User: How does this antibody Fv sit on its target, crystal protein ET79 from Fusarium?

Target: MPARSTQITIENHTSQDFHGGHGGLDHGIWSENIPDTIPKGQSGTMRAESDGIMSGDQGYVIYTSAAGNLQFDFDNPYVGDNSYHPSVPNQFNVSSSGGDGNNCIITYTITEKLGHGHK

Starting design: VH: QVQLVQSGAEVKKPGASVKVSCKASGYTSRHDLDHWVRQAPGQGLEWMGRIKPYYGDTKYAPRLQDRVTMTRDTSTSTVYMELSSLRSEDTAVYYCARSNLEGYYNLKYWGQGTTVTVSS VL: DVVMTQSPLSLPVTLGQPASISCKSSQSLLHDEGINVLNWFQQRPGQSPRRLIYEASKRDSGVPDRFSGSGSGTDFTLKISRVEAEDVGVYYCMQALQEPVTFGQGTRLEIK

The predicted pose of the binder on its target:
Amino acid sequence: MPARSTQITIENHTSQDFHGGHGGLDHGIWSENIPDTIPKGQSGTMRAESDGIMSGDQGYVIYTSAAGNLQFDFDNPYVGDNSYHPSVPNQFNVSSSGGDGNNCIITYTITEKLGHGHK
Amino acid sequence: QVQLVQSGAEVKKPGASVKVSCKASGYTSRHDLDHWVRQAPGQGLEWMGRIKPYYGDTKYAPRLQDRVTMTRDTSTSTVYMELSSLRSEDTAVYYCARSNLEGYYNLKYWGQGTTVTVSS
Amino acid sequence: DVVMTQSPLSLPVTLGQPASISCKSSQSLLHDEGINVLNWFQQRPGQSPRRLIYEASKRDSGVPDRFSGSGSGTDFTLKISRVEAEDVGVYYCMQALQEPVTFGQGTRLEIK
């Protein structure tokens, strides 16, 4: 086990595909790469981990949808609590579960707000 | 290199609130933490809590969590500490201090301190 | 809470002589990657605290080499090899491994 790891699961419960998946790390390395696409109704998984130099895993993941960009900032630091800052288009809701601990899983569930479904 | 400049001295009556500001010059990253530490006259240092100036996330010392609130204004690079229901034992110098990057609390940069006097 | 206990609390020293300050923590400060999350601060009269030592033994930028830190786990020491007049002040150890962040009581260093 690495000293720190963050698995991010994004559950796309919208009518839109999430495309152009990419990210950056301020600290750490990707141990599971960011999927390019998370199709509507499906989930995507990626994983950052510390690279063994007294640092955590800290960074961001971005996707594009027809409604706008989604961004998921995360911080699993060497010392201190984990923190997560998702940003989604106004048409979507985001909720999360998990994300605690040195080697954790955070799951984001992305849904559409009422009245913003299939057009 | 960061400089932290705090607001001026305050005199308050018991039961009032005080809000002290701390303005950062220089770069603020997503990883920075701004801590508040106070020191009563002739006493040691007490950590009150911290805020992430970039995101606004806070964590407070359990002894103070019912009375302390920390906020920030990203447009002015300023964080605030508000302490309510003041008592005479809250008379102290209040410092802000910044930990940068690394994920551990290094408190490398310190403000000049703000004297708060609570007297009737 | 991690309790930090310093000794002595008052330390009169003859100018040019060595000084040594002990700090004991109620829990190990050794992090899972072998780093002790222990800091030493100096507070000169009328000034804000200044970090001297981080990770138990590493000197901060601009700190004179007469200051050294040592120790591991629960027992830590700050040494000044030859005390100078400018060293007068209060010295604090601080643990930052766990919240709340806690400080020792302080050691007042004075010139005899």

Expert: Every structure and binding effect described here is computed rather than measured. Numbering is sequential along each chain.

VH Arg30, Lys52 and Lys59 form salt bridges with target Asp26, Asp75 and Asp81, respectively, while VH Tyr55 and Asp57 meet target His85. VL His31 and Ile35 rest against target Tyr78 and Met54.

User: Does VH Tyr55Arg with VH Asp57Gln do anything to binding?

Expert: Yes, the pair greatly weakens predicted binding. VH Tyr55 hydrogen-bonds to target Asp73, VH Asp57 to target His85, and both lie against that histidine. Losing these contacts may be the cause, but the variant cannot be placed reliably.

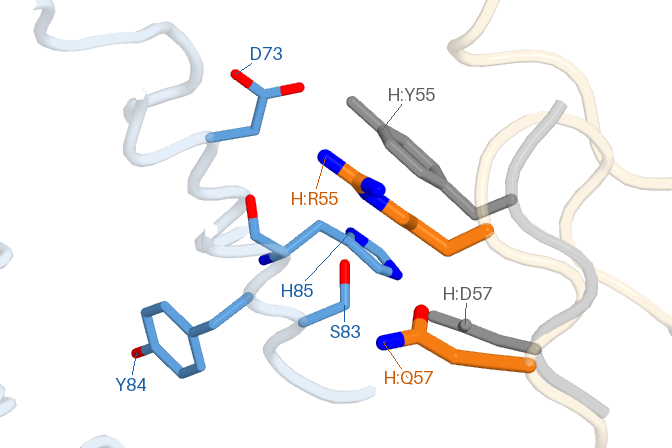
VH Tyr55Arg and Asp57Gln are overlaid on the earlier pose, with old side chains gray, new ones orange, and target Asp73, Ser83, Tyr84 and His85 blue. Throughout, dashed lines are the polar contacts of just the one model drawn; some don't hold up in repeat predictions, and the text doesn't count them.

User: Does a variant with VL His31Asp and Ile35Tyr bind less or more avidly than the starting design?

Expert: Far less avidly, by prediction. VL His31 hydrogen-bonds to target Arg4 and Tyr78, and VL Ile35 gives target Met54 a nonpolar partner. The variant has no dependable pose, and this pair alone cannot separate the two effects.

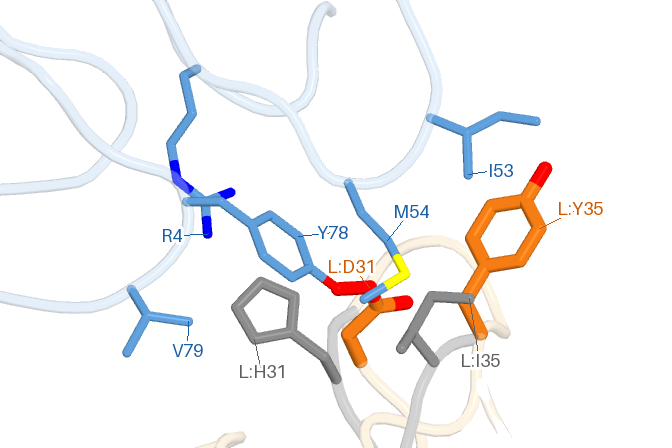
VL His31Asp and Ile35Tyr appear beside target Arg4, Met54 and Tyr78.

User: Explain what VH His31Tyr does to binding.

Expert: It leaves predicted binding about unchanged. Like histidine, tyrosine hydrogen-bonds to target Asp26 and touches target Gln58. It also reaches target Asp75 and bonds to the target's Gly59 backbone, without evident benefit.

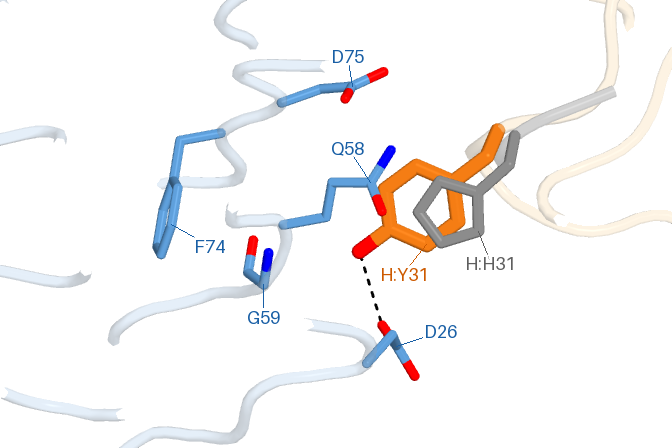
VH His31Tyr is shown with target Asp26, Gln58, Gly59 and Asp75.

User: Say we introduce VL His31Asp alone. Gain, loss, or no real change?

Expert: A large predicted loss, with no convincing placement on the target. This mutation is therefore damaging even without VL Ile35Tyr. Aspartate might seem suited to target Arg4, but it probably cannot replace the histidine ring's packing and hydrogen bonds at target Tyr78.

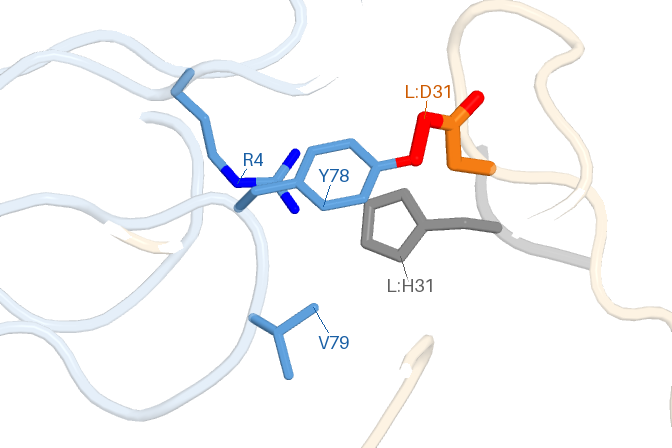
VL His31Asp is shown with target Arg4, Tyr78 and Val79.

User: Do VH Tyr55Asn and Asp57Pro together affect binding at all?

Expert: Yes, they are predicted to weaken it sharply. The new contacts are uncertain, but asparagine lacks the ring that covers target Asp73 and His85. Proline cannot reproduce aspartate's side-chain hydrogen bond and may distort the loop.

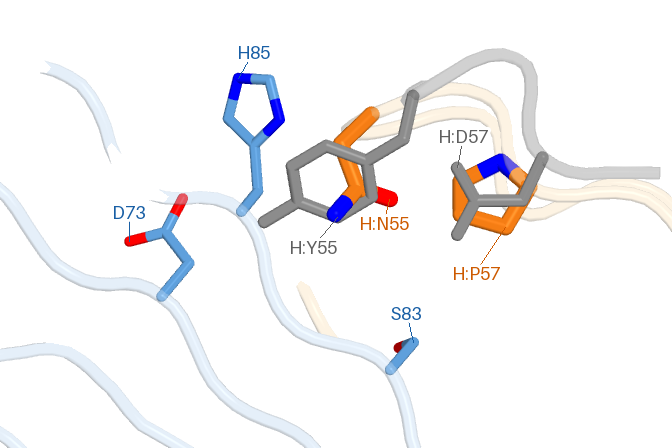
VH Tyr55Asn and Asp57Pro appear beside target Asp73, Ser83 and His85.

User: With VH Gly103Ile and VL His31Phe, does the Fv bind less or more avidly?

Expert: Much less avidly, as modelled. VH Gly103 only grazes target Pro77, Val79 and Gly80, where isoleucine might crowd the loop. Phenylalanine keeps a ring at VL 31 but cannot make its hydrogen bonds. Without a reliable pose, both explanations are tentative.

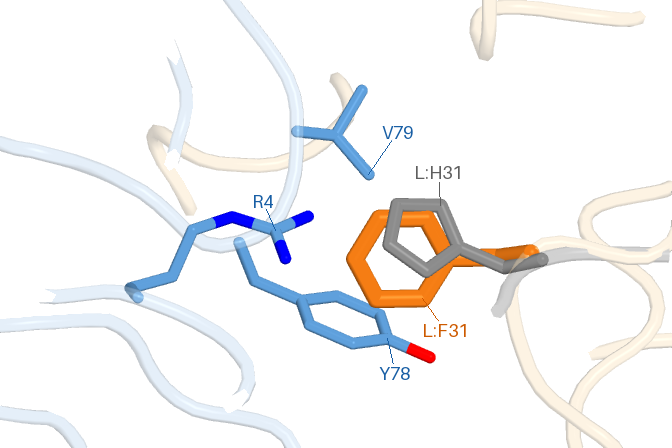
VL His31Phe is overlaid on the earlier pose near target Arg4, Tyr78 and Val79.

User: Explain how VL Glu99Ser affects binding.

Expert: Computed binding stays about the same. Serine removes a negative charge near target Asp81 but makes no lasting contact. Elsewhere, VL Glu33 gains a salt bridge to target Arg4, while VH Asp57 loses its packing against target His85.

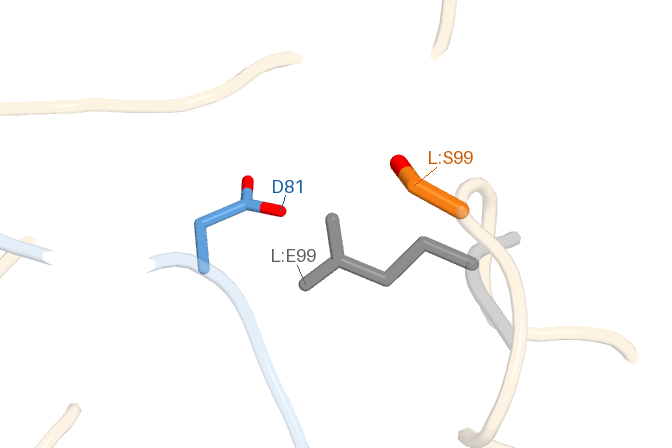
VL Glu99Ser is shown with target Asp81.

User: Suppose we combine VH Tyr55Pro and Asp57Phe. Gain, loss, or no real change?

Expert: A large predicted loss. Neither new side chain can supply the original hydrogen bonds to target Asp73 and His85. The pose is unresolved, but a ring at VH 57 apparently cannot rescue this combination.

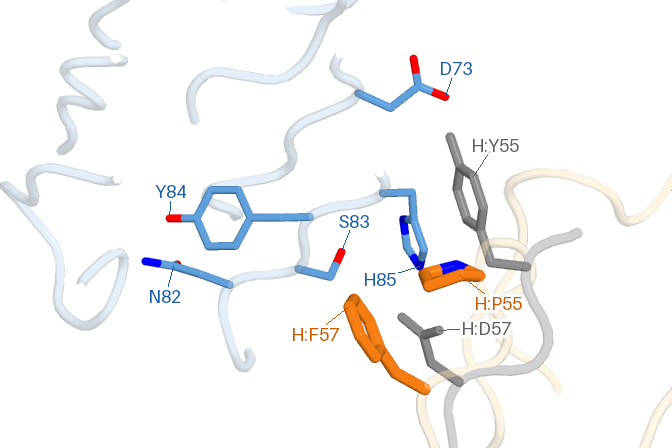
VH Tyr55Pro and Asp57Phe are overlaid on the earlier pose near target Asp73, Ser83 and His85.

User: Does VL Glu99Leu do anything to binding?

Expert: Not really, it is predicted to be neutral. Leucine merely brushes target Asp81. Since neither serine nor leucine helps, repulsion from the original glutamate probably costs little. The starting design remains the best design so far.

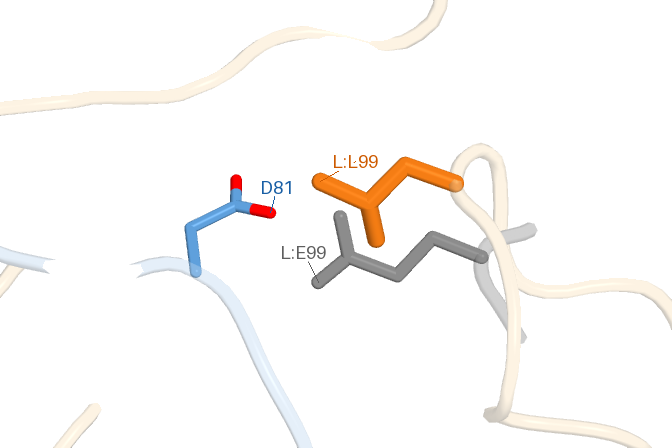
VL Glu99Leu appears beside target Asp81.

User: Does the VH Leu101Asn variant bind less or more avidly than that?

Expert: More avidly, by prediction. Leucine simply rests against target His27, whereas asparagine bonds to it through its own backbone and also hydrogen-bonds to target Gln58. A polar residue may suit this polar patch better, even though VH His31 loses its contacts with target Asp26. This becomes the best design so far, and the mutation carries forward.

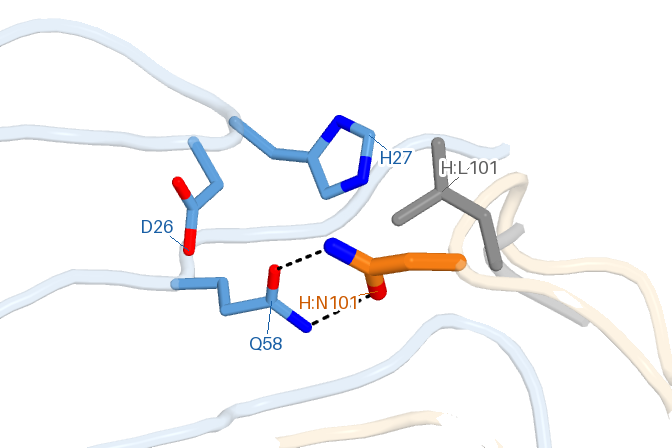
VH Leu101Asn is shown with target Asp26, His27 and Gln58.

User: Explain what adding VH Tyr104Glu and VL His31Phe does.

Expert: It severely impairs predicted binding. In the best design so far, both original residues touch target Met54, and VL His31 hydrogen-bonds to target Tyr78. Placing a charge beside methionine or losing that bond could each hurt, though no trustworthy pose emerges.

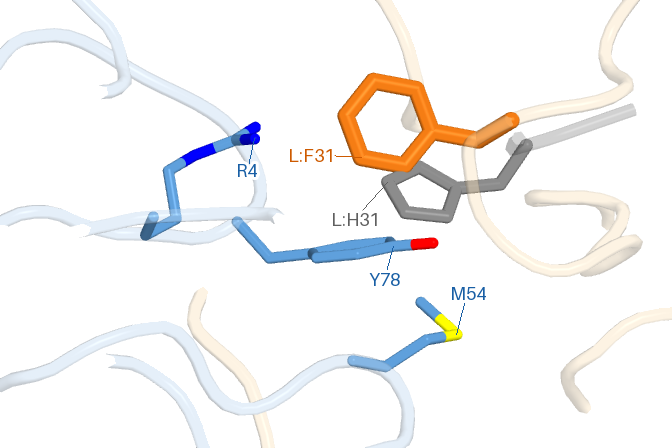
VL His31Phe appears beside target Arg4, Met54 and Tyr78.

User: Say we put in VH Arg50Lys. Gain, loss, or no real change?

Expert: No real change is predicted. Arginine skims target Asp81, and lysine keeps the positive charge with similarly faint contact at target Gly80 and Asp81. Arginine stays.

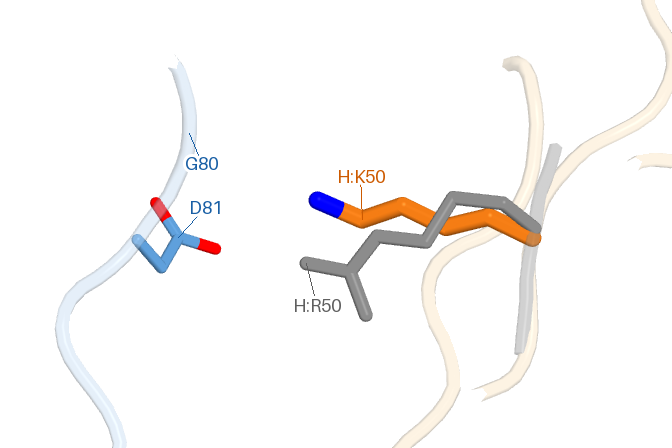
VH Arg50Lys is shown with target Gly80 and Asp81.

User: Do VH Tyr55Phe and Tyr104Val together change binding?

Expert: Yes, they strengthen predicted binding. Phenylalanine gives up the hydrogen bond to target Asp73 but still lies against that residue and target His85. Where VH Tyr104 touches target Met54, valine nestles against target Met54, Tyr78 and Val79, plausibly a better hydrophobic fit. Neither mutation can be credited alone, and both join VH Asn101 in the best design so far.

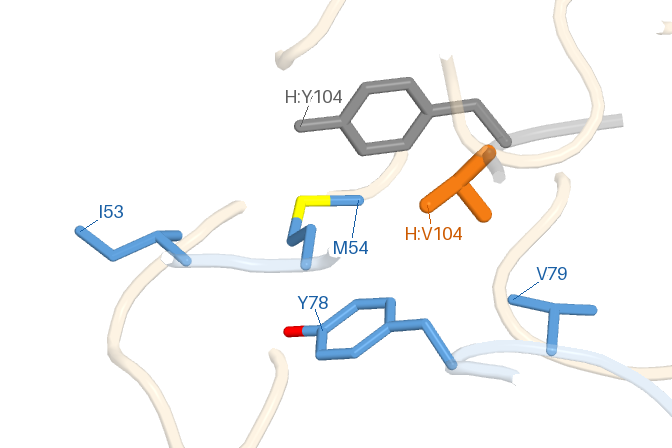
VH Tyr104Val is shown with target Ile53, Met54, Tyr78 and Val79.

User: Does a variant with VH Phe55Tyr and Val104Glu bind less or more avidly than that design?

Expert: Far less avidly, as computed. Tyrosine regains its bond to target Asp73, but glutamate trades valine's hydrophobic contacts for target Pro77. VH Arg50 also loses a salt bridge to target Asp81 that the best design so far has. Since earlier designs accommodate VH Tyr55, glutamate is the likelier cause, though it is not isolated.

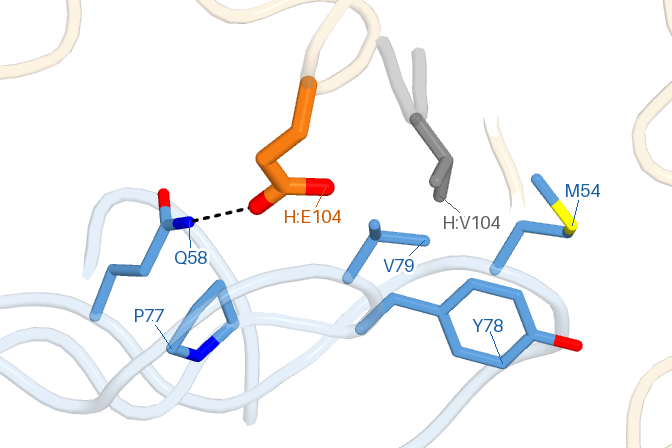
VH Val104Glu appears with target Met54, Pro77, Tyr78 and Val79.

User: Explain what VH Phe55Thr does to binding.

Expert: It greatly impairs predicted binding. Threonine is probably too small to replace the ring against target Asp73 and His85, although its own contacts cannot be established. This single mutation suggests that ring loss also contributes in the earlier VH 55 and 57 pairs.

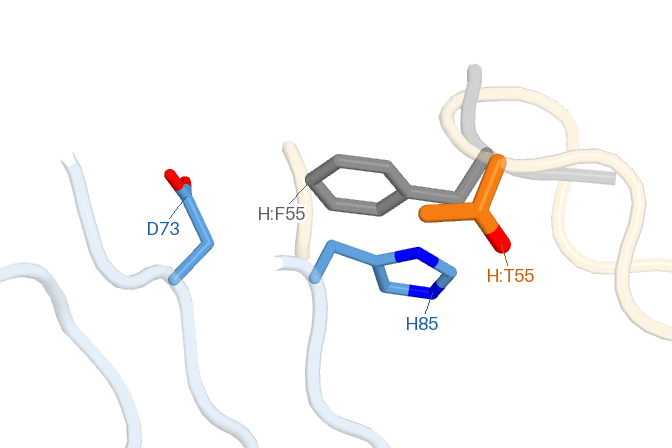
VH Phe55Thr is overlaid on the earlier pose beside target Asp73 and His85.

User: Say we introduce VH Asn101Thr and VL Ile35Leu. Gain, loss, or no real change?

Expert: A predicted loss. Threonine keeps the backbone hydrogen bond to target His27, but its packing shifts from there to target Gln58. Leucine, like isoleucine, touches target Ile53 and Met54. VH Arg50 loses its salt bridge to target Asp81, while VH His31 gains a bond to the target's Phe74 backbone. These mixed changes do not clearly explain the loss.

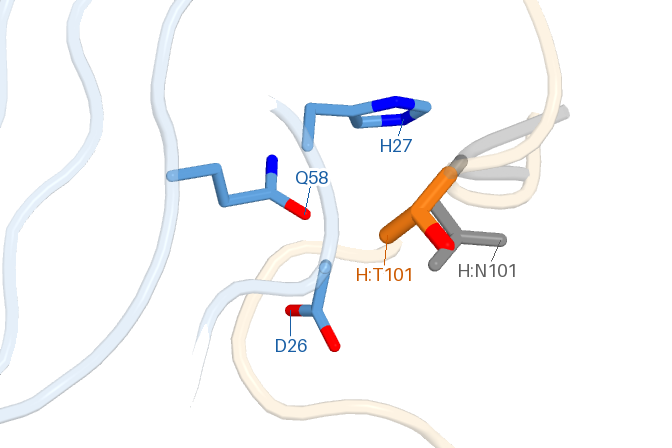
VH Asn101Thr is shown with target Asp26, His27 and Gln58.

User: Which design is best overall?

Expert: The one carrying VH Tyr55Phe, Leu101Asn and Tyr104Val. Its predicted binding is far better than the starting design's, with moderate confidence in the modelled interface.

Final design: VH: QVQLVQSGAEVKKPGASVKVSCKASGYTSRHDLDHWVRQAPGQGLEWMGRIKPYFGDTKYAPRLQDRVTMTRDTSTSTVYMELSSLRSEDTAVYYCARSNNEGVYNLKYWGQGTTVTVSS VL: DVVMTQSPLSLPVTLGQPASISCKSSQSLLHDEGINVLNWFQQRPGQSPRRLIYEASKRDSGVPDRFSGSGSGTDFTLKISRVEAEDVGVYYCMQALQEPVTFGQGTRLEIK

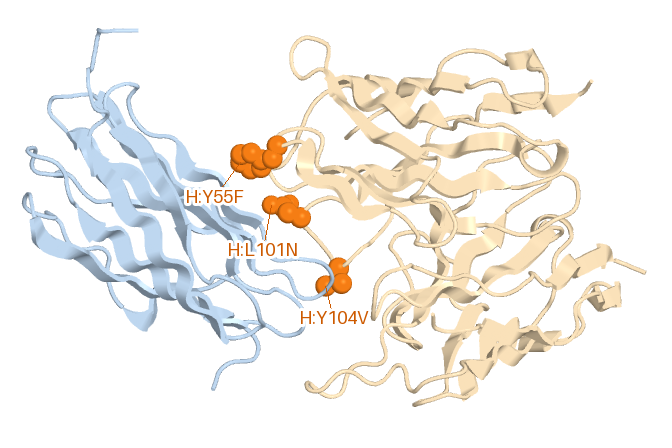
The final complex shows the target in pale blue and the binder in pale orange, with side chains that differ from the start as orange spheres.

User: What does this target want from a binder?

Expert: The predictions favor an aromatic ring at VH 55 against target Asp73 and His85, histidine at VL 31 bonding to target Arg4 and Tyr78, and asparagine at VH 101 beside target His27. Alongside VH Phe55, they favor compact, hydrophobic valine at VH 104 against target Met54, Tyr78 and Val79.

Around these, VH Arg30, Arg50, Lys52 and Lys59 pair with the target's aspartates, and VH Asp57 hydrogen-bonds to target Ser83 and His85, though their individual importance is unsettled. The predictions tolerate tyrosine at VH 31, lysine at VH 50, and serine or leucine at VL 99. They argue against removing the VH 55 ring or replacing VL His31 and, from paired mutations only, against glutamate at VH 104.